The starting design is an antibody Fv set against a DUF2249 domain-containing protein.

Target: MSNFAATVDVRIYEPKDKRTTILKTFENINIGETMELVNDHDPRPLYDHFNVRFPNKFEWNYLEQGPELWRIGITKK

Starting design: VH: QVQLVQSGAEVKKPGSSVKVSCKASGGTFSRYEFSWVRQAPGQGLEWMGGIYLFFDFTNYAQKFQGRVTITADESTSTAYMELSSLRSEDTAVYYCARTGPRGGYYSLLYWGRGTLVTVSS VL: DIQMTQSPSTLSASVGDRVTITCRASEGIGDYLAWYQQKPGKAPKLLIYKTTNLQSGVPSRFSGSRSGTEFTLTISSLQPDDFATYYCQQSKRSPQTFGGGTKVEIK

Here is the predicted structure of the unmutated complex.
């Protein structure tokens, strides 16, 4: 059983709510904790955004790579 | 069938702005990343920035930060790139390009024909 | 920024030659690497995506490979249609940089 501090399924939100929910969730988890992001395609553009917003403060791990379900673990450092 | 139709060539004076449009057909507009790529005469390809409406964010190359604005109108399936404070060095062909389907690793599969912007003093 | 160092800048070859073009990324980019062909006056055309995957409609004489952060485009037997400029591009993160290009010219 995976041990995630939070899970965000971005498929159910409007675009601006996706961004806000993801960012607030990451800011609210503790150092060393991992949030799970769930999406229906490769969220590589979000990886890009995290590098701009949180440089050197996260680790990004693909947990499942489609084709229909994409799961990413984002660990706070 | 995906097509990217760009607005026509422009001749501009230094210090002015240009706004290039890119109308996309085919597919769900918000599920693809659109990039703007320019090419000065005799030079290579230079990525300027991109927009991804799915997450509601835009990214720019640092070189263009502060001078470029990339926007999109989902209702008309049109992306825009506006470059301000034009200089002669901005003379180039400006391409819009869109990513392909899932599994393409965000490679740029579809390209507009380009828009020549000439900046002459 | 991720730098993409492409070599050579110019390559002279004859029809039938094996052509090899390389790109080196300044950091890890996984398989987020594409190759494009461009002819004068035309937009770039995607040849290879995900490092090794041939785009639909691209001849099988084109192939891509990877060793760590070094990526290679190979044309196994150069044809007249292949005289063009080739670019690599990383799509891992912004700015999604291109290599400097390789112009393949007739010898």
């Amino acid at each position: 059983m995976s041990n995630f501090a939070a899970t965000v399924d971005v498929r159910i939100y409007e675009p601006k709510d996706k961004r806000t929910t993801i960012l607030k969730t990451f800011e609210n988890i503790n150092i060393g904790e991992t949030m799970e992001l769930v999406n229906d395609h490769d969220p590589r553009p979000l990886y890009d955004h995290f590098n701009v917003r949180f440089p050197n403060k996260f680790e990004w791990n693909y947990l499942e790579q489609g084709p229909e379900l994409w799961r990413i673990g984002i660990t706070k450092k | 069938q995906v097509q990217l139709v760009q607005s026509g060539a422009e001749v501009k004076k230094p210090g002015s702005s240009v706004k290039v449009s890119c109308k996309a057909s085919g597919g769900t507009f918000s599920r693809y990343e659109f990039s703007w790529v320019r090419q000065a005469p005799g030079q290579g390809l230079e990525w300027m920035g991109g927009i991804y409406l799915f997450f509601d964010f835009t990214n720019y190359a640092q070189k263009f930060q502060g001078r470029v604005t990339i926007t999109a109108d989902e209702s008309t399936s049109t992306a825009y790139m506006e470059l301000s404070s034009l200089r002669s060095e901005d003379t180039a062909v400006y391409y819009c390009a869109r990513t392909g389907p899932r599994g393409g690793y965000y490679s740029l599969l579809y390209w507009g024909r380009g828009t020549l912007v000439t900046v002459s003093s | 920024d991720i730098q993409m160092t492409q070599s050579p800048s110019t390559l002279s070859a004859s029809v039938g030659d094996r052509v090899t073009i390389t790109c080196r990324a300044s950091e890890g980019i996984g398989d987020y690497l594409a190759w494009y062909q461009q002819k004068p006056g035309k937009a770039p055309k995607l040849l290879i995506y995900k490092t090794t995957n041939l785009q639909s409609g691209v001849p099988s004489r084109f192939s891509g490979s990877r060793s760590g952060t070094e990526f290679t485009l190979t044309i196994s037997s150069l044809q007249p249609d292949d005289f063009a400029t080739y670019y690599c591009q990383q799509s891992k993160r912004s700015p999604q940089t291109f290599g400097g290009g390789t112009k393949v010219e007739i010898k």

Every structure and every effect on binding described here comes from computation, not measurement. Numbering runs sequentially along each chain. Antibody residues carry VH or VL, and unprefixed residues belong to the target.

In CDR-H2, VH Phe54, VH Phe55 and VH Phe57 cover a patch that includes Lys18, Ile22, His41 and Leu46. Salt bridges link VH Glu33 to Arg44, VH Asp56 to Arg19, and both VH Arg31 and VH Arg102 to Asp40. CDR-L3 lies along Arg44, Tyr47 and Asp48.

What does VH F54Y/R102G do to this arrangement? VH Phe54 rests against Lys18, Asn39 and His41, while VH Arg102 grips Asp40 and leans on His41. Predicted binding is essentially unchanged, so the starting design remains the working design. The tyrosine adds hydrogen bonds to Asn39 and Asp40, and the glycine gives up the salt bridge. The two effects may cancel.

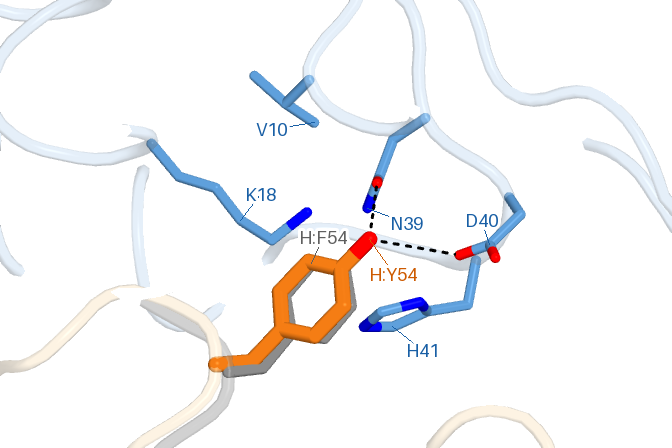
VH F54Y beside Lys18, Asn39, Asp40 and His41, with the old side chain gray, the new one orange and target residues blue. These views use one predicted model apiece and draw its polar contacts as dashes; the discussion ignores those that don't recur across predictions.

How does VH F54Y/P101R compare? The same phenylalanine changes, now alongside VH Pro101, which has no lasting target contact. The modelled interface improves, and this becomes the working design. VH Tyr54 again bonds to Asn39 and Asp40, while VH Arg101 makes no steady contact. Adding a hydroxyl while keeping VH Arg102 may help, though neither change is tested alone.

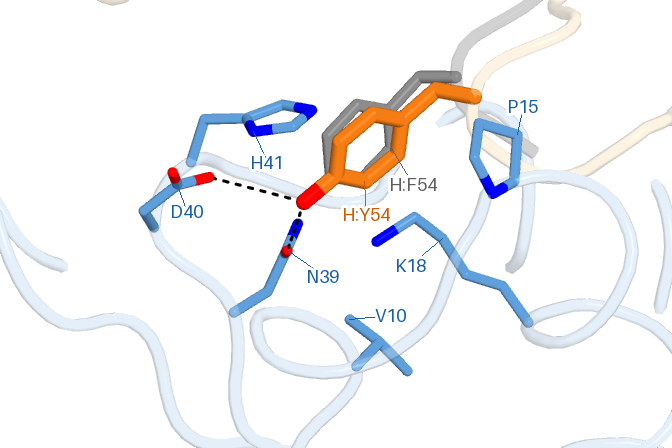
VH F54Y near Pro15, Lys18, Asn39, Asp40 and His41.

What happens with VH E33K/Y54G? VH Glu33 pairs with Arg44, and VH Tyr54 supplies the packing and hydrogen bonds just described. The result is a large predicted loss, with no reliable placement of the antibody. Lysine could repel Arg44, and glycine removes the ring altogether.

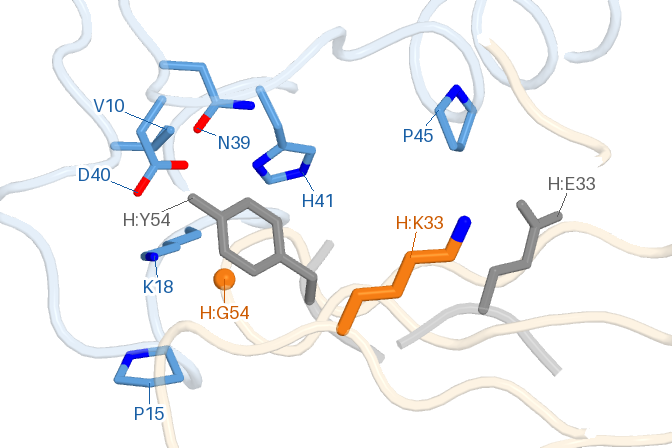
VH Y54G and VH E33K with Lys18, Asn39, His41 and Pro45.

And VH Y52D/R102G? VH Tyr52 hydrogen-bonds to His41 and touches Pro45, while VH Arg102 still holds Asp40. This pair is predicted to boost binding and is carried forward. VH Asp52 keeps only the Pro45 contact, VH Gly102 has no steady partner, and VH Asp56 gains packing on Pro15. The contacts do not readily explain the gain.

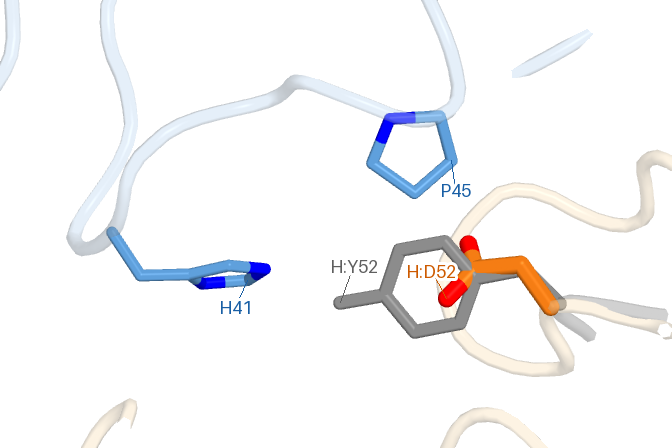
VH Y52D beside His41 and Pro45.

Where does VH F55V with VL Q96E lead? VH Phe55 nestles among Lys18, Ile22 and Pro43, whereas VL Gln96 only grazes Arg44. The modelled interface deteriorates sharply, leaving no trustworthy pose. Valine is hydrophobic but may be too short to fill the ring's place, and the glutamate's part is unknown.

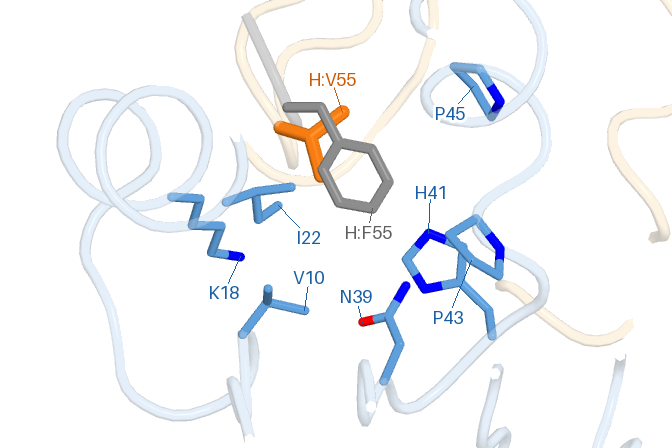
VH F55V near Lys18, Ile22 and Pro43.

What about VH F55Y with VL R93D? Besides that same phenylalanine, this replaces VL Arg93, which brushes Arg44, Tyr47 and Asp48. The design is expected to be a much weaker binder. VH Tyr55 still packs on Ile22 and Pro43, reaches Leu46 and bonds to Asn39, but VL Asp93 sits close to Asp48, and the VH Glu33 salt bridge disappears. Repulsion between the aspartates is plausible, as is a cost for putting a hydroxyl in a hydrophobic site.

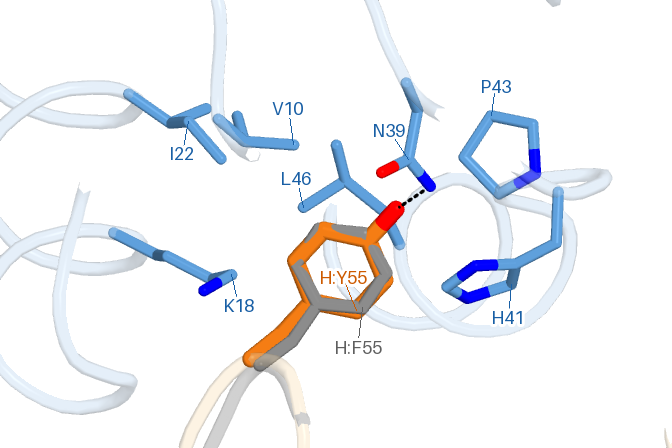
VH F55Y among Ile22, Asn39, Pro43 and Leu46.

How does the interface respond to VH F57T/Y106E with VL R93F? VH Phe57 lies against Arg19, Leu46 and His49. VH Tyr106 covers Arg44 and Pro45 and bonds to the Asp42 backbone, while VL Arg93 makes only glancing contacts. A large predicted loss follows, and no dependable pose emerges. Exchanging both VH rings for smaller polar groups probably removes too much packing.

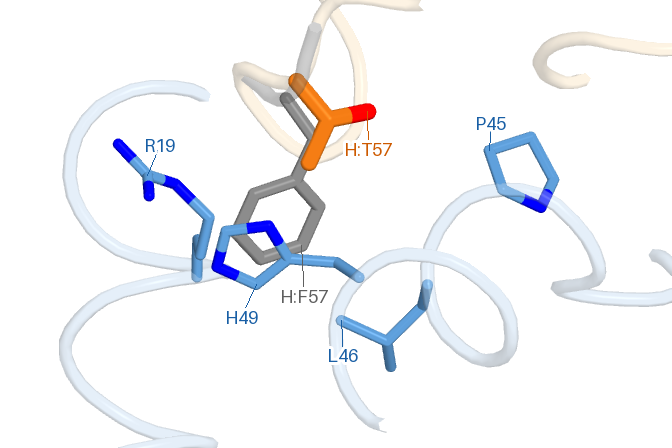
VH F57T beside Arg19, Leu46 and His49.

What comes of VH R31K/Y54E with VL Y32M? VH Arg31 now has no steady partner, VH Tyr54 packs in its usual site and bonds to Asn39, and VL Tyr32 touches and hydrogen-bonds to Asp42. These changes are predicted to diminish binding greatly, and the pose is uncertain. Glutamate lacks the ring's flat face and brings negative charge toward Asp40, while methionine cannot replace a hydroxyl, so either could be responsible.

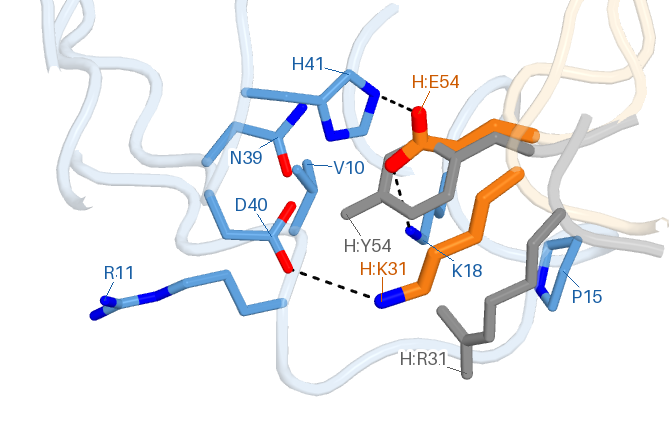
VH Y54E and VH R31K with Lys18, Asn39, Asp40 and His41.

What is the effect of VH Y54F/F55R? VH Tyr54 holds Asn39, and VH Phe55 sits against Lys18, Ile22 and Pro43. The modelled interface deteriorates badly, with no convincing pose. Since the starting design accommodates VH Phe54, suspicion falls mainly on the arginine, which would bring a charge into a largely hydrophobic site beside Lys18.

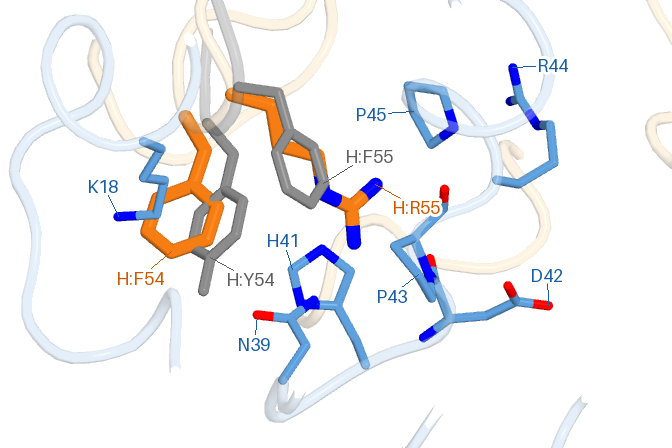
VH F55R and VH Y54F laid onto the earlier pose, near Lys18, Asn39, His41 and Pro43.

How does VH R31Y with VL Y32N fare? VH Arg31 is not steadily engaged, and VL Tyr32 bonds to Asp42. The outcome is a predicted loss. VH Tyr31 gains hydrogen bonds to Asp40 and His41, and VL Asn32 gains one to Arg44. However, VL Ser94 lets go of Asp48 and VH Glu33 of Arg44, so the new bonds may not repay the disturbance elsewhere.

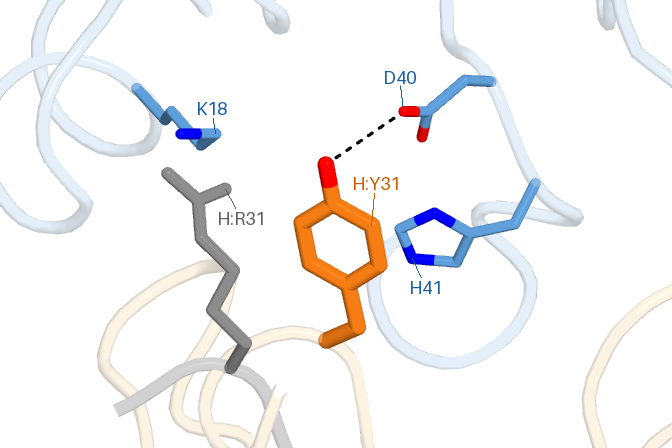
VH R31Y beside Lys18, Asp40 and His41.

What follows from VH Y54K/F55I? These neighbouring rings together span Lys18, Ile22, Asn39, His41 and Pro43. A far weaker binder is expected, and it cannot be placed with confidence. Lysine could repel Lys18, and branched isoleucine may fill the Ile22 site poorly.

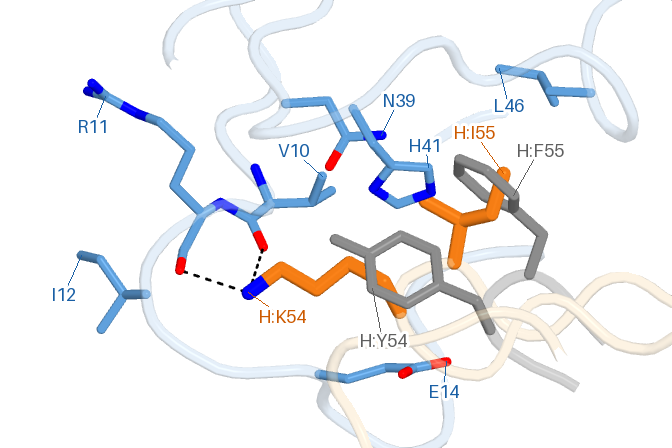
VH Y54K and VH F55I with Val10, Asn39, His41 and Leu46.

What do VH L53F/Y106L and VL Y32V bring? VH Leu53 skims Pro15. Both tyrosines bond to Asp42, and VH Tyr106 also covers Arg44 and Pro45. The predicted loss is large. VH Phe53 still only skims Pro15, while VH Leu106 and VL Val32 pack on Arg44 but have no hydroxyl for Asp42. VH Glu33 and VL Ser94 lose their bonds too, suggesting that hydrophobic contact alone serves this polar stretch poorly.

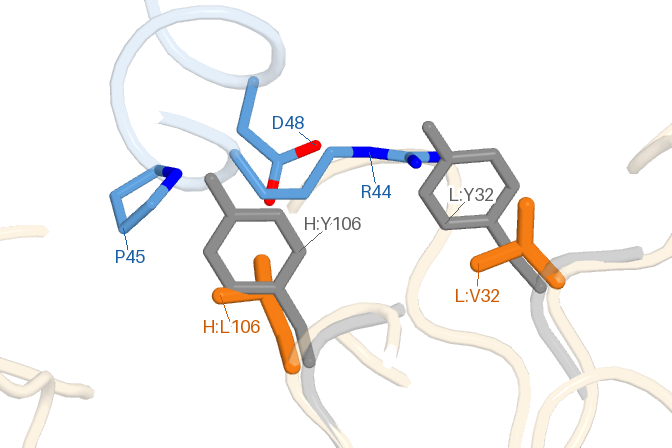
VH Y106L and VL Y32V near Arg44, Pro45 and Asp48, with the old binder laid onto the new pose.

Where does VH Y105V with VL K92F leave things? VH Tyr105 just reaches Trp70, and VL Lys92 just reaches Arg44. Predicted binding holds about level, and the working design stays. VH Val105 grazes Asp42, while VL Phe92 packs on Arg44 and bonds to it through its backbone. Arg44 meanwhile loses VH Glu33 and VL Ser91, which looks like an even trade.

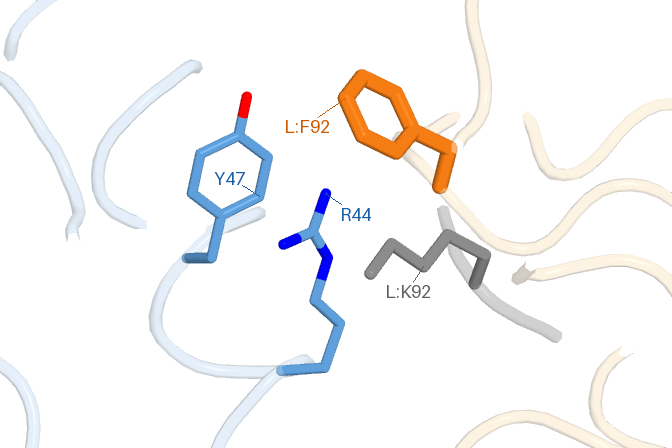
VL K92F beside Arg44 and Tyr47.

What happens with VH N59D and VL S91P/S94L? VH Asn59 lightly touches Asp48 and His49, the VL Ser91 backbone bonds to Arg44, and VL Ser94 bonds to Asp48. The modelled interface improves, giving a new working design. The antibody shifts: VH Asp59 pairs with Arg53, VL Leu94 packs on Val52, and VH Asp52 bonds to His49. VL Pro91 has no steady contact, and the VH Glu33 salt bridge goes. Matching charge and hydrophobicity along this target helix probably outweighs the lost bonds.

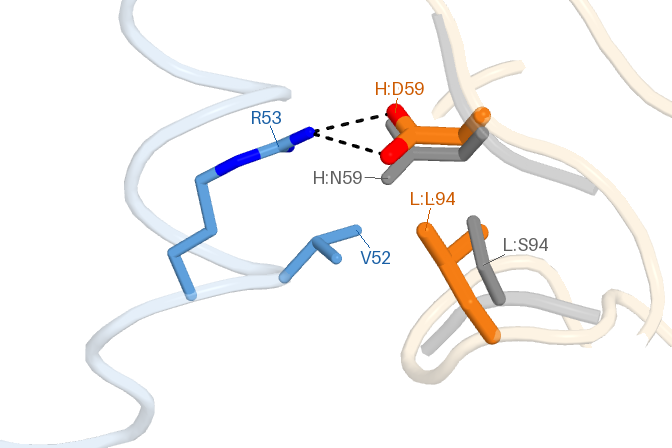
VL S94L and VH N59D with Val52 and Arg53, the old binder laid onto the new pose.

How does VH D59N/Y105P play out? VH Asp59 pairs with Arg53, and VH Tyr105 now rests on Tyr47. The pair is predicted to diminish binding severely. The pose moves, VH Asn59 merely brushes His49 and Val52, and VH Pro105 meets Arg44. VH Asp52 also releases His49, and VH Phe57 leaves Arg53. The salt bridge may anchor this arrangement, although proline could also distort CDR-H3.

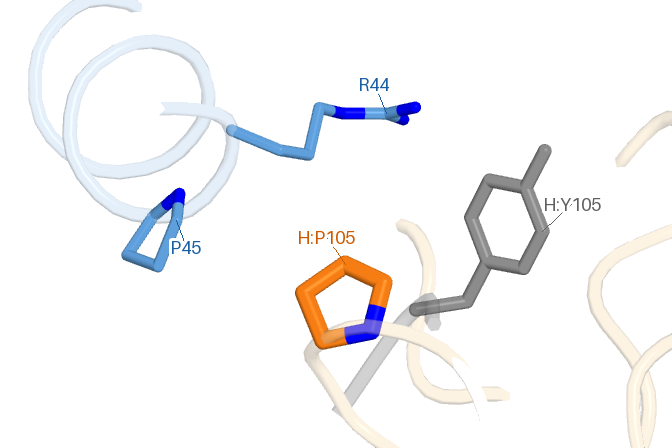
VH Y105P near Arg44 and Pro45, with the old binder laid onto the new pose.

What about VH Y54S/D56Y/G104Y? VH Tyr54 occupies its site at Asn39, VH Asp56 touches Pro15 and Lys16 and pairs with Arg19, and VH Gly104 has no lasting contact. The design is expected to bind much more weakly. In a shifted pose, VH Ser54 bonds to Lys18 and His41, VH Tyr56 keeps Pro15 and a backbone bond to Arg19, and VH Tyr104 finds no steady partner. VH Glu33 regains Arg44, but VH Asp52 loses His49. The missing ring at VH position 54 is a likely contributor.

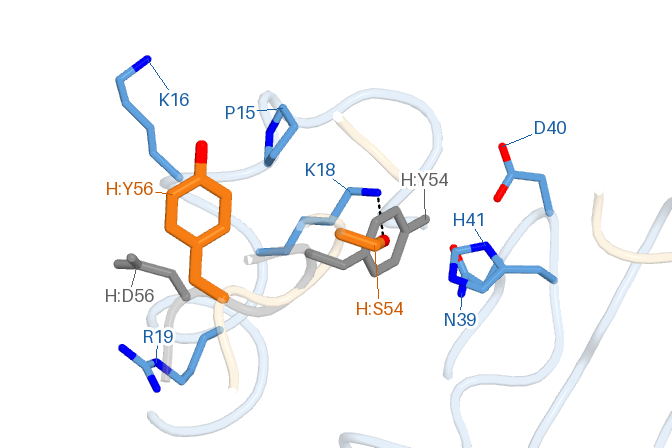
VH Y54S and VH D56Y near Pro15, Lys18, Arg19 and His41.

What does VH D56G/S107G do? VH Asp56 holds Arg19 by a salt bridge and a backbone hydrogen bond, while VH Ser107 has no steady contact. This is a predicted gain, and both changes are kept. VH Gly56 retains the backbone bond, and VH Gly107 remains unengaged. VH Phe55 adds a backbone-to-backbone bond with Arg19, VH Arg31 bonds to His41 and VL Tyr32 to Arg44, though VH Tyr106 loses Asp48 and His49. Glycine may let the loops settle more closely.

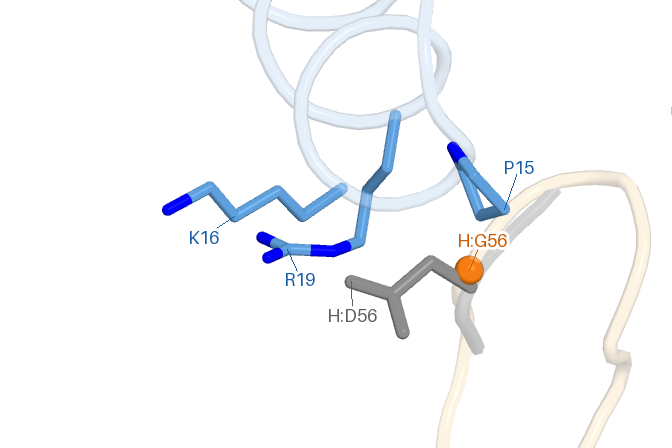
VH D56G beside Pro15, Lys16 and Arg19.

That design is the best overall and is expected to be a far stronger binder than the start, with a confidently modelled interface. It carries VH Y52D/F54Y/D56G/N59D/P101R/R102G/S107G and VL S91P/S94L.

Final design: VH: QVQLVQSGAEVKKPGSSVKVSCKASGGTFSRYEFSWVRQAPGQGLEWMGGIDLYFGFTDYAQKFQGRVTITADESTSTAYMELSSLRSEDTAVYYCARTGRGGGYYGLLYWGRGTLVTVSS VL: DIQMTQSPSTLSASVGDRVTITCRASEGIGDYLAWYQQKPGKAPKLLIYKTTNLQSGVPSRFSGSRSGTEFTLTISSLQPDDFATYYCQQPKRLPQTFGGGTKVEIK

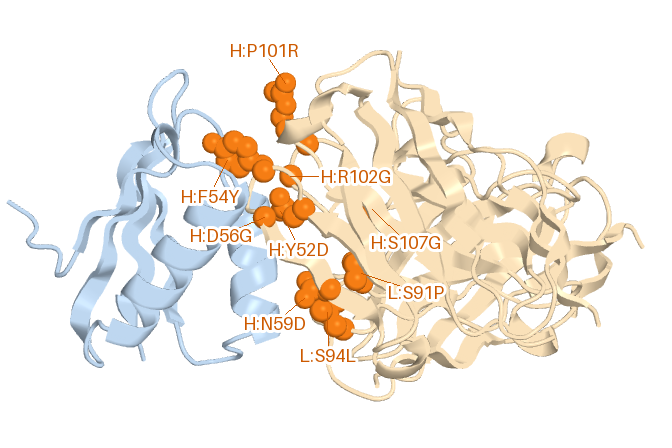
The whole final complex, with the target pale blue, the binder pale orange and side chains that differ from the start as orange spheres.

Because the changes come in groups, lessons about single positions are inferences. The predictions favor an aromatic core in CDR-H2: VH Tyr54 at Lys18, Asn39 and His41, VH Phe55 at Ile22, Pro43 and Leu46, and VH Phe57 reaching from Arg19 to Arg53. Around it, they favor aspartates at VH 52 and 59 for His49 and Arg53, a hydrophobic VL Leu94 for Val52, and glycine at VH 56, where backbone bonding to Arg19 appears sufficient. VH Arg31 and VL Tyr32 supply polar contacts with Asp40, His41, Arg44 and Asp48, and VH Tyr105 packs on Arg44.

The predictions argue against small, aliphatic or charged replacements for the core rings, against an acid at VL 93 beside Asp48, and against neutralizing VH Asp59. They favor keeping that core snug over preserving every starting salt bridge.